# Designing a minibinder against Gallaecimonas type II secretion system protein H

A leucine on a loop, with an arginine on the adjoining strand, marked the site on Gallaecimonas type II secretion system protein H where a helical, 64-residue minibinder was placed. All structures and binding effects here were model predictions, and experiments might show otherwise.

Target sequence: MITLALVSILAGIAVPSYRTVMKERQLRHAAEAIRTQVLLGKSEAVRLNQDVNFFISATNGWCAGMTTRAITDGSDCDCASLDSGASAGQCTFTASNLTRVTSKNDYDWVNVTSTFDDDVLVLKARNKGVSNLSGGANNGRFDIKLAGESSGLCVVVSVLGRVRTCNLSGVGSCSC

Starting binder: GDEEYEKFLALYRNMRPAMFDYIEEYKKNPSEKNRKTVIEALNELREDPDFSALYEEALEFLAQ

This is the structural model for those sequences.
Amino acid sequence: MITLALVSILAGIAVPSYRTVMKERQLRHAAEAIRTQVLLGKSEAVRLNQDVNFFISATNGWCAGMTTRAITDGSDCDCASLDSGASAGQCTFTASNLTRVTSKNDYDWVNVTSTFDDDVLVLKARNKGVSNLSGGANNGRFDIKLAGESSGLCVVVSVLGRVRTCNLSGVGSCSC
Amino acid sequence: GDEEYEKFLALYRNMRPAMFDYIEEYKKNPSEKNRKTVIEALNELREDPDFSALYEEALEFLAQ
């Protein structure tokens, strides 16, 4: 028999667990969004027969975008001002399938950083591999963390262009 | 199942062109950067038994 007092206690315990679950869900969704966006960029580079610059910009915390235009690093880009016009500088999206942006506004409990040279991952059309802006190999990872915590996920991109989601803790099938 | 096999084949087909191009670039220009790229790529293949055939193919190409 469940009394009103017991139900009240169970409801009070559940509220903190709910926030923890939602933060972990947001973390996983952010990592999957970044992974999916990288895979889309790889596919588009082949389709367009053009290298795609996948960048992380620190504007408004963080944002992830893609462009076929020349850039010097991820900080050249402001995901909030991306459009087809030349006025946005070197980071204007030029292909419709590359307009996807993932940002702190979408995942406000999450911070994303990268280990890639210049915060740019070049997705190569010719060999389906990856490079830095100078054409050298550029394997690395995106670190996806809950704000104020050490826990998180990473999206690892190998020199052969393999994209995997791993645990920052090193537990599971792969580690960062 | 067939879905898992198809996912593996797609991954294999994506990784193979990069591996061979890195070896070819190293043969053309044996810089330290190109050497490290080939080594890192070969290590990735060696560490995964599912790609042992690609690893051996790559070593054979490198030796040519």

The leucine was L160 and the arginine R162. Residues numbered above 64 belong to the target, and the rest to the binder unless stated. Each design was compared with the template, the best binder up to that point.

## P17→S, T37→Y and E40→F

P17→S, T37→Y and E40→F together drew a prediction of much weaker binding. P17 had rested on target N127 and T37 on A137, while E40 hydrogen-bonded to N139 and touched V159. The variant could not be placed reliably; two new aromatic rings may have crowded the second helix's interface.

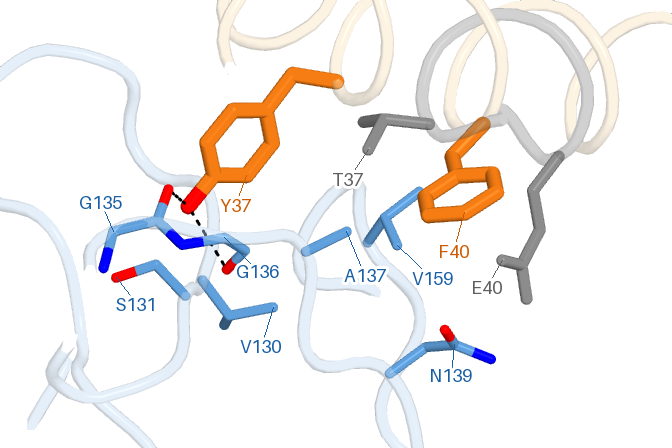
T37→Y and E40→F near target A137, N139 and V159, with old side chains gray, new ones orange and target residues blue. These views use one predicted model apiece and draw its polar contacts as dashes; the text counts only contacts that most of the models share.

## Y22→K

With Y22→K introduced, predicted affinity fell sharply. On the first helix, Y22 had lain against V159 and L160 and hydrogen-bonded to the backbone of V130 and V159. No dependable complex emerged, plausibly because a flexible, charged lysine could not replace a ring with a fixed hydroxyl.

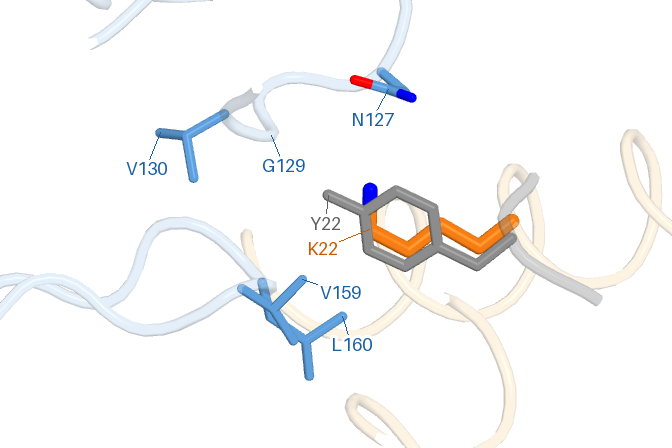
Y22→K with target V130, V159 and L160.

## M19→S

Put simply, M19→S was predicted to make the binder stick far less tightly. The first-helix methionine had covered part of L160. The new arrangement was uncertain, but serine was probably too short and polar for that job.

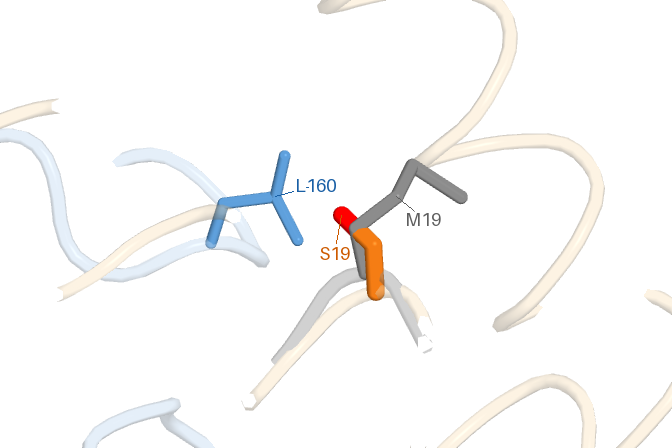
M19→S with target L160.

## A41→V and F51→Y

A41→V with F51→Y likely disfavored complex formation, by a wide predicted margin. A41 had met L160 from the second helix, and loop residue F51 only grazed R162. A branched valine may not have fitted, though without a reliable pose neither mutation could be singled out.

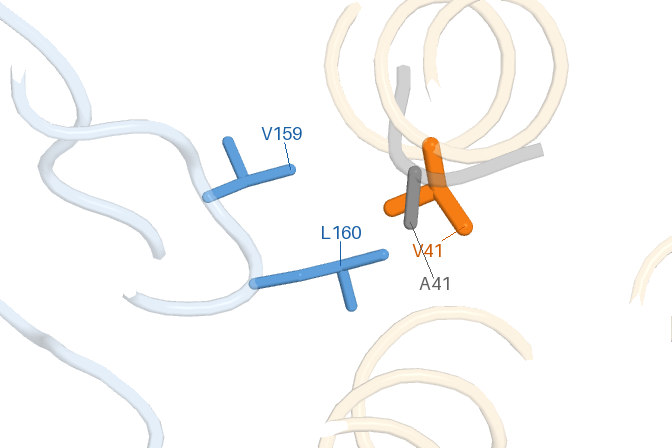
A41→V with target V159 and L160.

## L11→D

For L11→D, the computed call was better binding. On the first helix, leucine had simply leaned on R162; aspartate kept that contact and added a salt bridge. M15 also reached R162, while P17 slipped from N127. Pairing the arginine's charge probably explained the gain, and this design became the template.

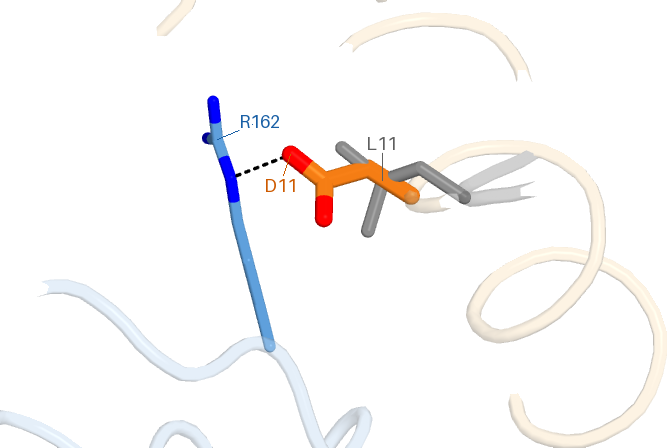
L11→D with target R162.

## A18→S and L45→R

With A18→S and L45→R, modelled affinity dropped steeply, and no trustworthy pose remained. Both original residues had touched L160, and A18 also formed a backbone-to-backbone hydrogen bond with N127. A hydroxyl and a positive charge probably made poor neighbors for the leucine.

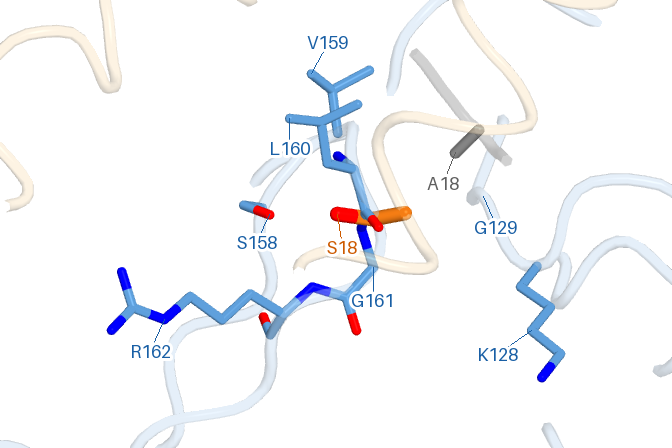
A18→S, laid onto the template's pose, with target K128, G129 and L160.

## E40→L and E44→M

E40→L and E44→M were expected to loosen the binder's hold greatly. On the second helix, L40 touched V159 as the glutamate had. M44 lay against S158 and L160 but lacked E44's hydrogen bond to S158. That loss may have mattered, although the pair was not separated.

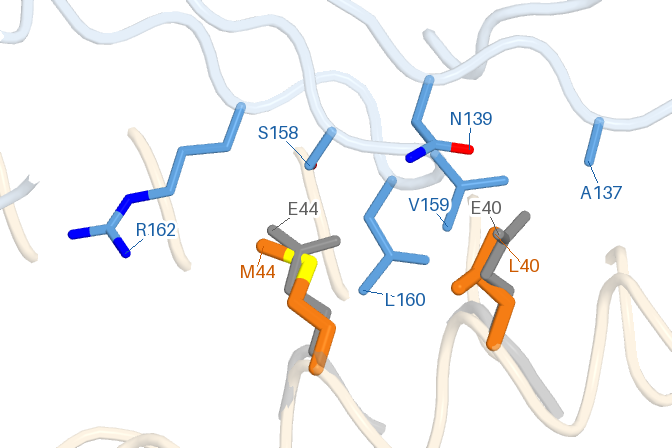
E40→L and E44→M with target S158, V159 and L160.

## N14→S, Y22→R and D48→W

N14→S, Y22→R and D48→W strongly disfavored the complex in the prediction, leaving its geometry unresolved. The mutations replaced N14 beside K128, the hydrogen-bonding tyrosine, and the loop aspartate that salt-bridged R162. Given the lysine result, losing Y22 might have been enough.

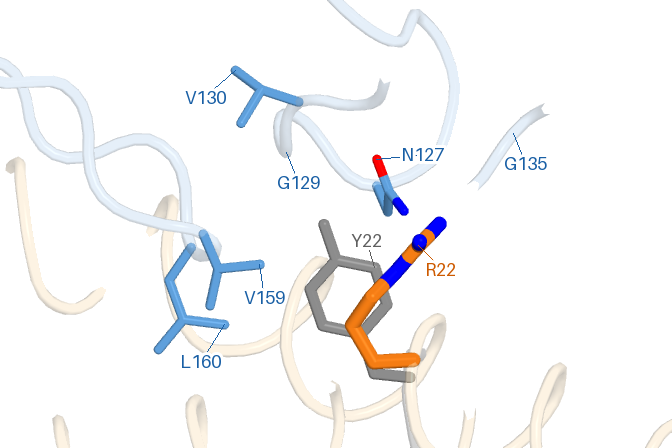
Y22→R with target V130, V159 and L160.

## Y22→F, E44→F and F51→L

The predicted verdict on Y22→F, E44→F and F51→L was much worse binding. F22 still touched V159 and L160 but had no hydroxyl for the target backbone. F44 lay against S158, L160 and R162 without the hydrogen bond to S158, and L51 scarcely reached R162, which F51 had contacted. P17 regained N127, yet packing apparently could not replace the polar anchors.

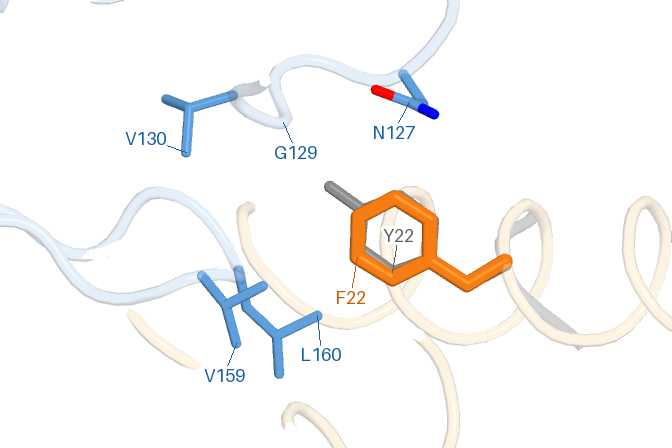
Y22→F with target V130, V159 and L160.

## D11→L, A18→G and E40→K

After D11→L, A18→G and E40→K, computed affinity was far lower, and the binder had no convincing placement. The mutations removed a salt-bridge partner of R162, took away a methyl group beside L160, and reversed the charge next to V159. The first undid an earlier gain, and glycine may also have weakened the helix.

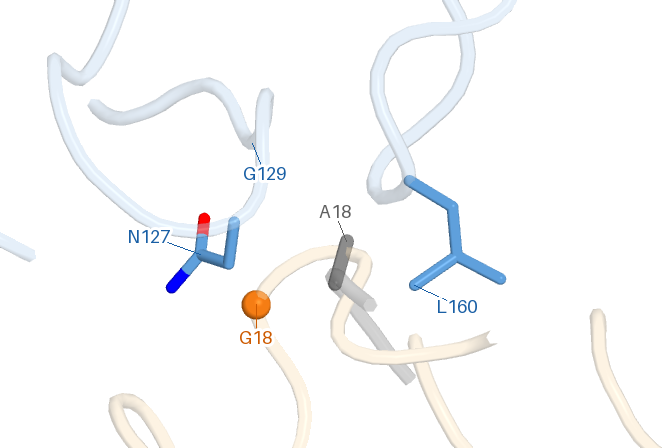
A18→G with target N127, G129 and L160.

## A18→L and E44→N

A18→L with E44→N was predicted to make the binder cling much less tightly. No reliable complex was obtained. Leucine may have been too large where A18 approached N127 and L160, or asparagine too short to reach S158 as E44 had.

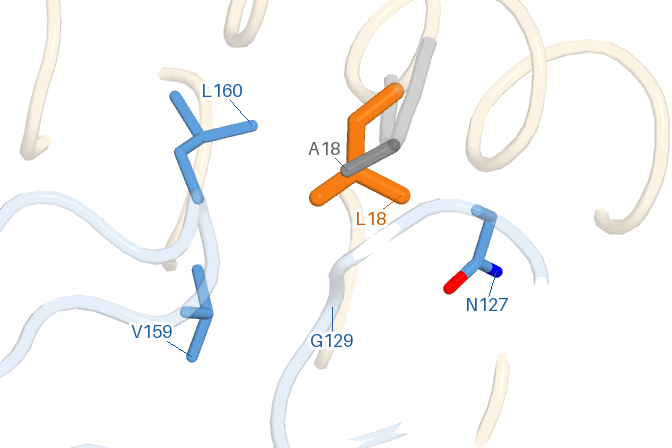
A18→L with target N127, V159 and L160.

## K33→R

K33→R left predicted complex formation essentially unaffected. The second-helix lysine had rested on G136, whereas arginine only brushed it, and P17 regained contact with N127. The template stayed as it was.

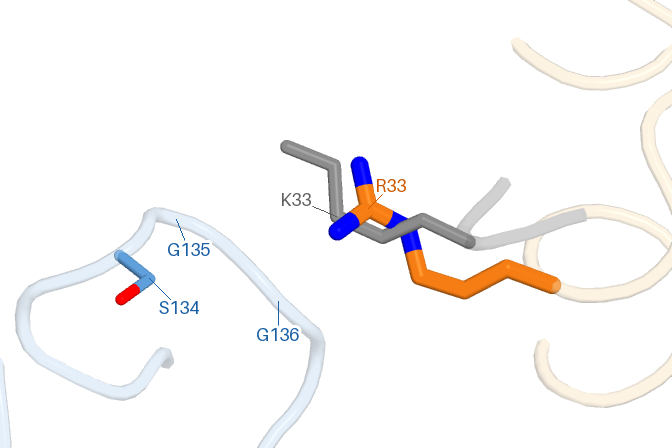
K33→R with target S134, G135 and G136.

## P17→I, K28→A and K33→R

For P17→I, K28→A and K33→R, the prediction was better binding, and all three entered the template. I17 settled against N127, which proline had hardly reached, while position 28 had no steady target contact before or after. R33 now touched S134 and G136 and hydrogen-bonded to the S134 backbone. E44 gained a hydrogen bond to the L160 backbone, though binder K7 came near the like charge of target R35.

Since K33→R alone had been neutral, the gain presumably needed at least one of the other mutations. Replacing proline may have steadied the first helix.

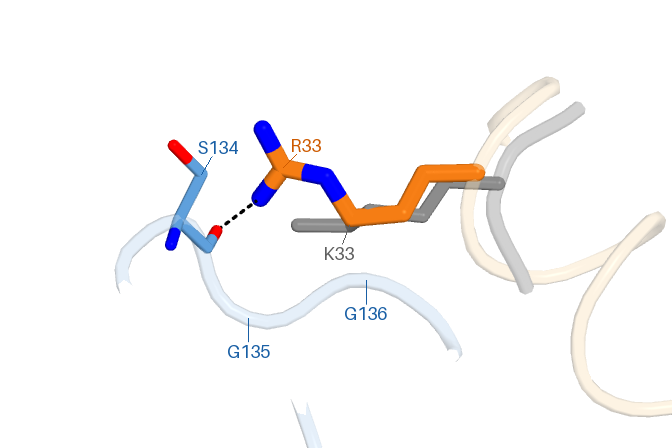
K33→R with target S134, G135 and G136.

## M15→E and D48→Q

With M15→E and D48→Q in place, predicted affinity fell a long way. M15 had touched L160 and R162; E15 kept the former contact and salt-bridged the latter, while Q48 reduced D48's salt bridge with R162 to a hydrogen bond. E40 and E44 found new hydrogen bonds, but E44 stopped packing against L160. Moving the negative charge next to that leucine may have been costly.

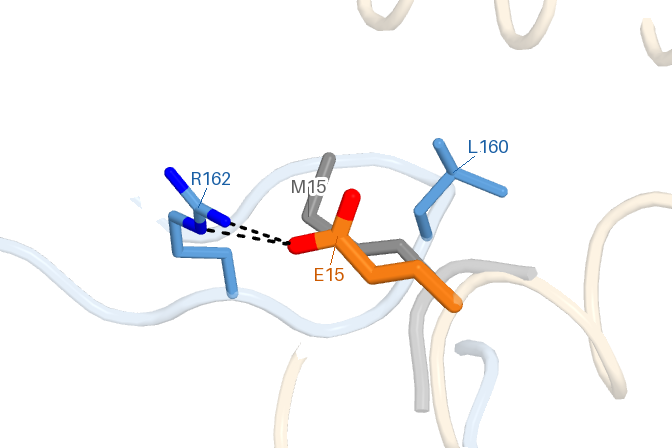
M15→E with target L160 and R162.

## M15→L, M19→Y and E44→Q

M15→L, M19→Y and E44→Q were expected to weaken the grip greatly. All three positions had bordered L160, with E44 also hydrogen-bonding to its backbone and to S158. The variant had no credible pose, so the cause remained open.

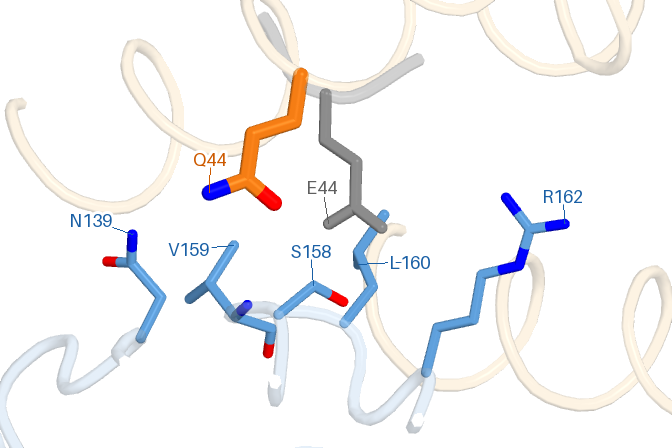
E44→Q, laid onto the template's pose, with target S158, L160 and R162.

## D21→S and E40→M

D21→S with E40→M favored complex formation in the model, and both joined the template. On the first helix, S21 kept the hydrogen bond to N127 but gave up D21's salt bridge to R126. M40 lay against A137 and V159, which the glutamate had only skimmed. I17 reached K128, while N14 lost a hydrogen bond to it and R33 eased off S134. Better nonpolar contact at position 40 was a plausible cause, though not an isolated one.

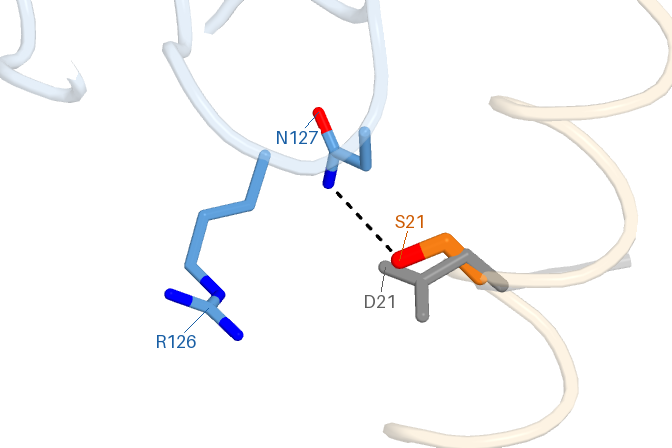
D21→S with target R126 and N127.

## Y22→V

Y22→V was called far worse for predicted binding. Valine hardly reached L160 and lost the tyrosine's contact with V159 and its hydrogen bonds to the target backbone. The D11–R162 salt bridge and the A18–N127 hydrogen bond also vanished, suggesting that Y22 helped seat the whole first helix.

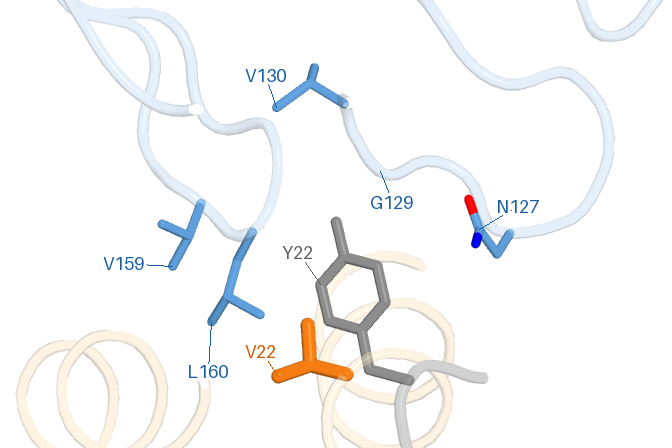
Y22→V with target V130, V159 and L160.

## D11→W, R33→Q and E44→L

Once D11→W, R33→Q and E44→L were introduced, computed affinity plunged, and the pose became unreliable. D11 had salt-bridged R162, R33 had hydrogen-bonded to the S134 backbone, and E44 to S158 and the L160 backbone. Tryptophan and leucine could offer neither acid's charge, a possible reason for the loss.

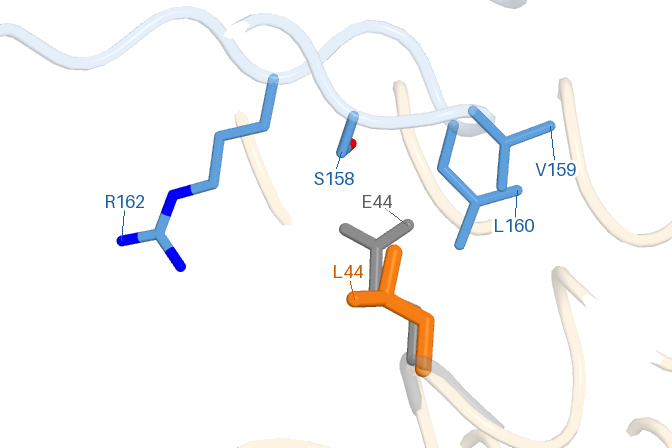
E44→L with target S158, L160 and R162.

## R33→Q

R33→Q by itself was predicted to leave the binder sticking about as before. Glutamine stayed on G136 and hydrogen-bonded to the backbone of G135 instead of S134. This pointed to positions 11 and 44 in the preceding loss. The template kept R33.

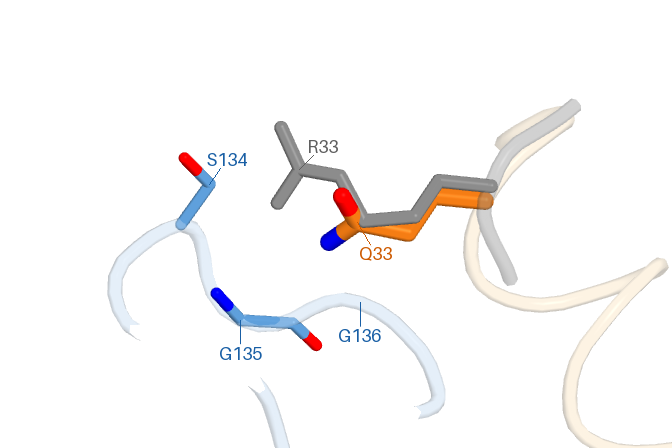
R33→Q with target S134, G135 and G136.

## What the predictions favored

The best design carried L11→D, P17→I, D21→S, K28→A, K33→R and E40→M. It had a confidently modelled interface and was predicted to bind far better than the start.

Final binder: GDEEYEKFLADYRNMRIAMFSYIEEYKANPSERNRKTVIMALNELREDPDFSALYEEALEFLAQ

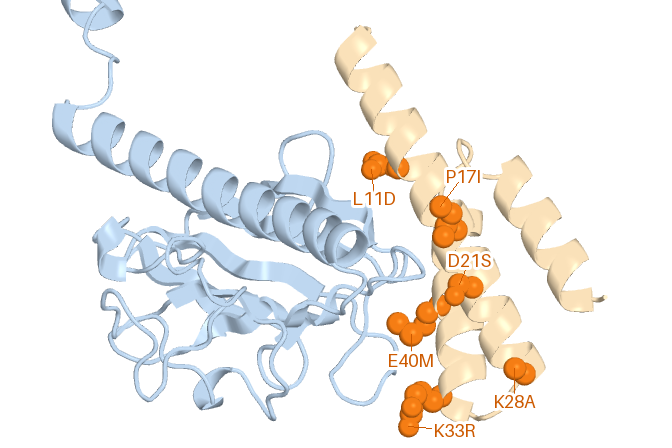
The final complex, with the target pale blue, the binder pale orange and side chains that differ from the start as orange spheres.

The predictions favored a nonpolar surround for target L160, built from binder M15, A18, M19, A41 and L45, with small alanines at 18 and 41. Y22 appeared to supply both a ring for V159 and L160 and a hydroxyl for the target backbone. E44 anchored S158 and the L160 backbone, and the acids D11 and D48 paired with R162. Toward the edges, the best design used isoleucine at 17 and serine at 21 against N127, and methionine at 40 against A137 and V159; position 33 accepted lysine, arginine or glutamine.

The predictions argued against replacing Y22, shrinking M19, adding polar groups or bulk around L160, and giving up the acids at 11, 44 or 48. Only the warnings about Y22 and M19 and the preference for D11 rested on single mutations; the others were inferred from combinations.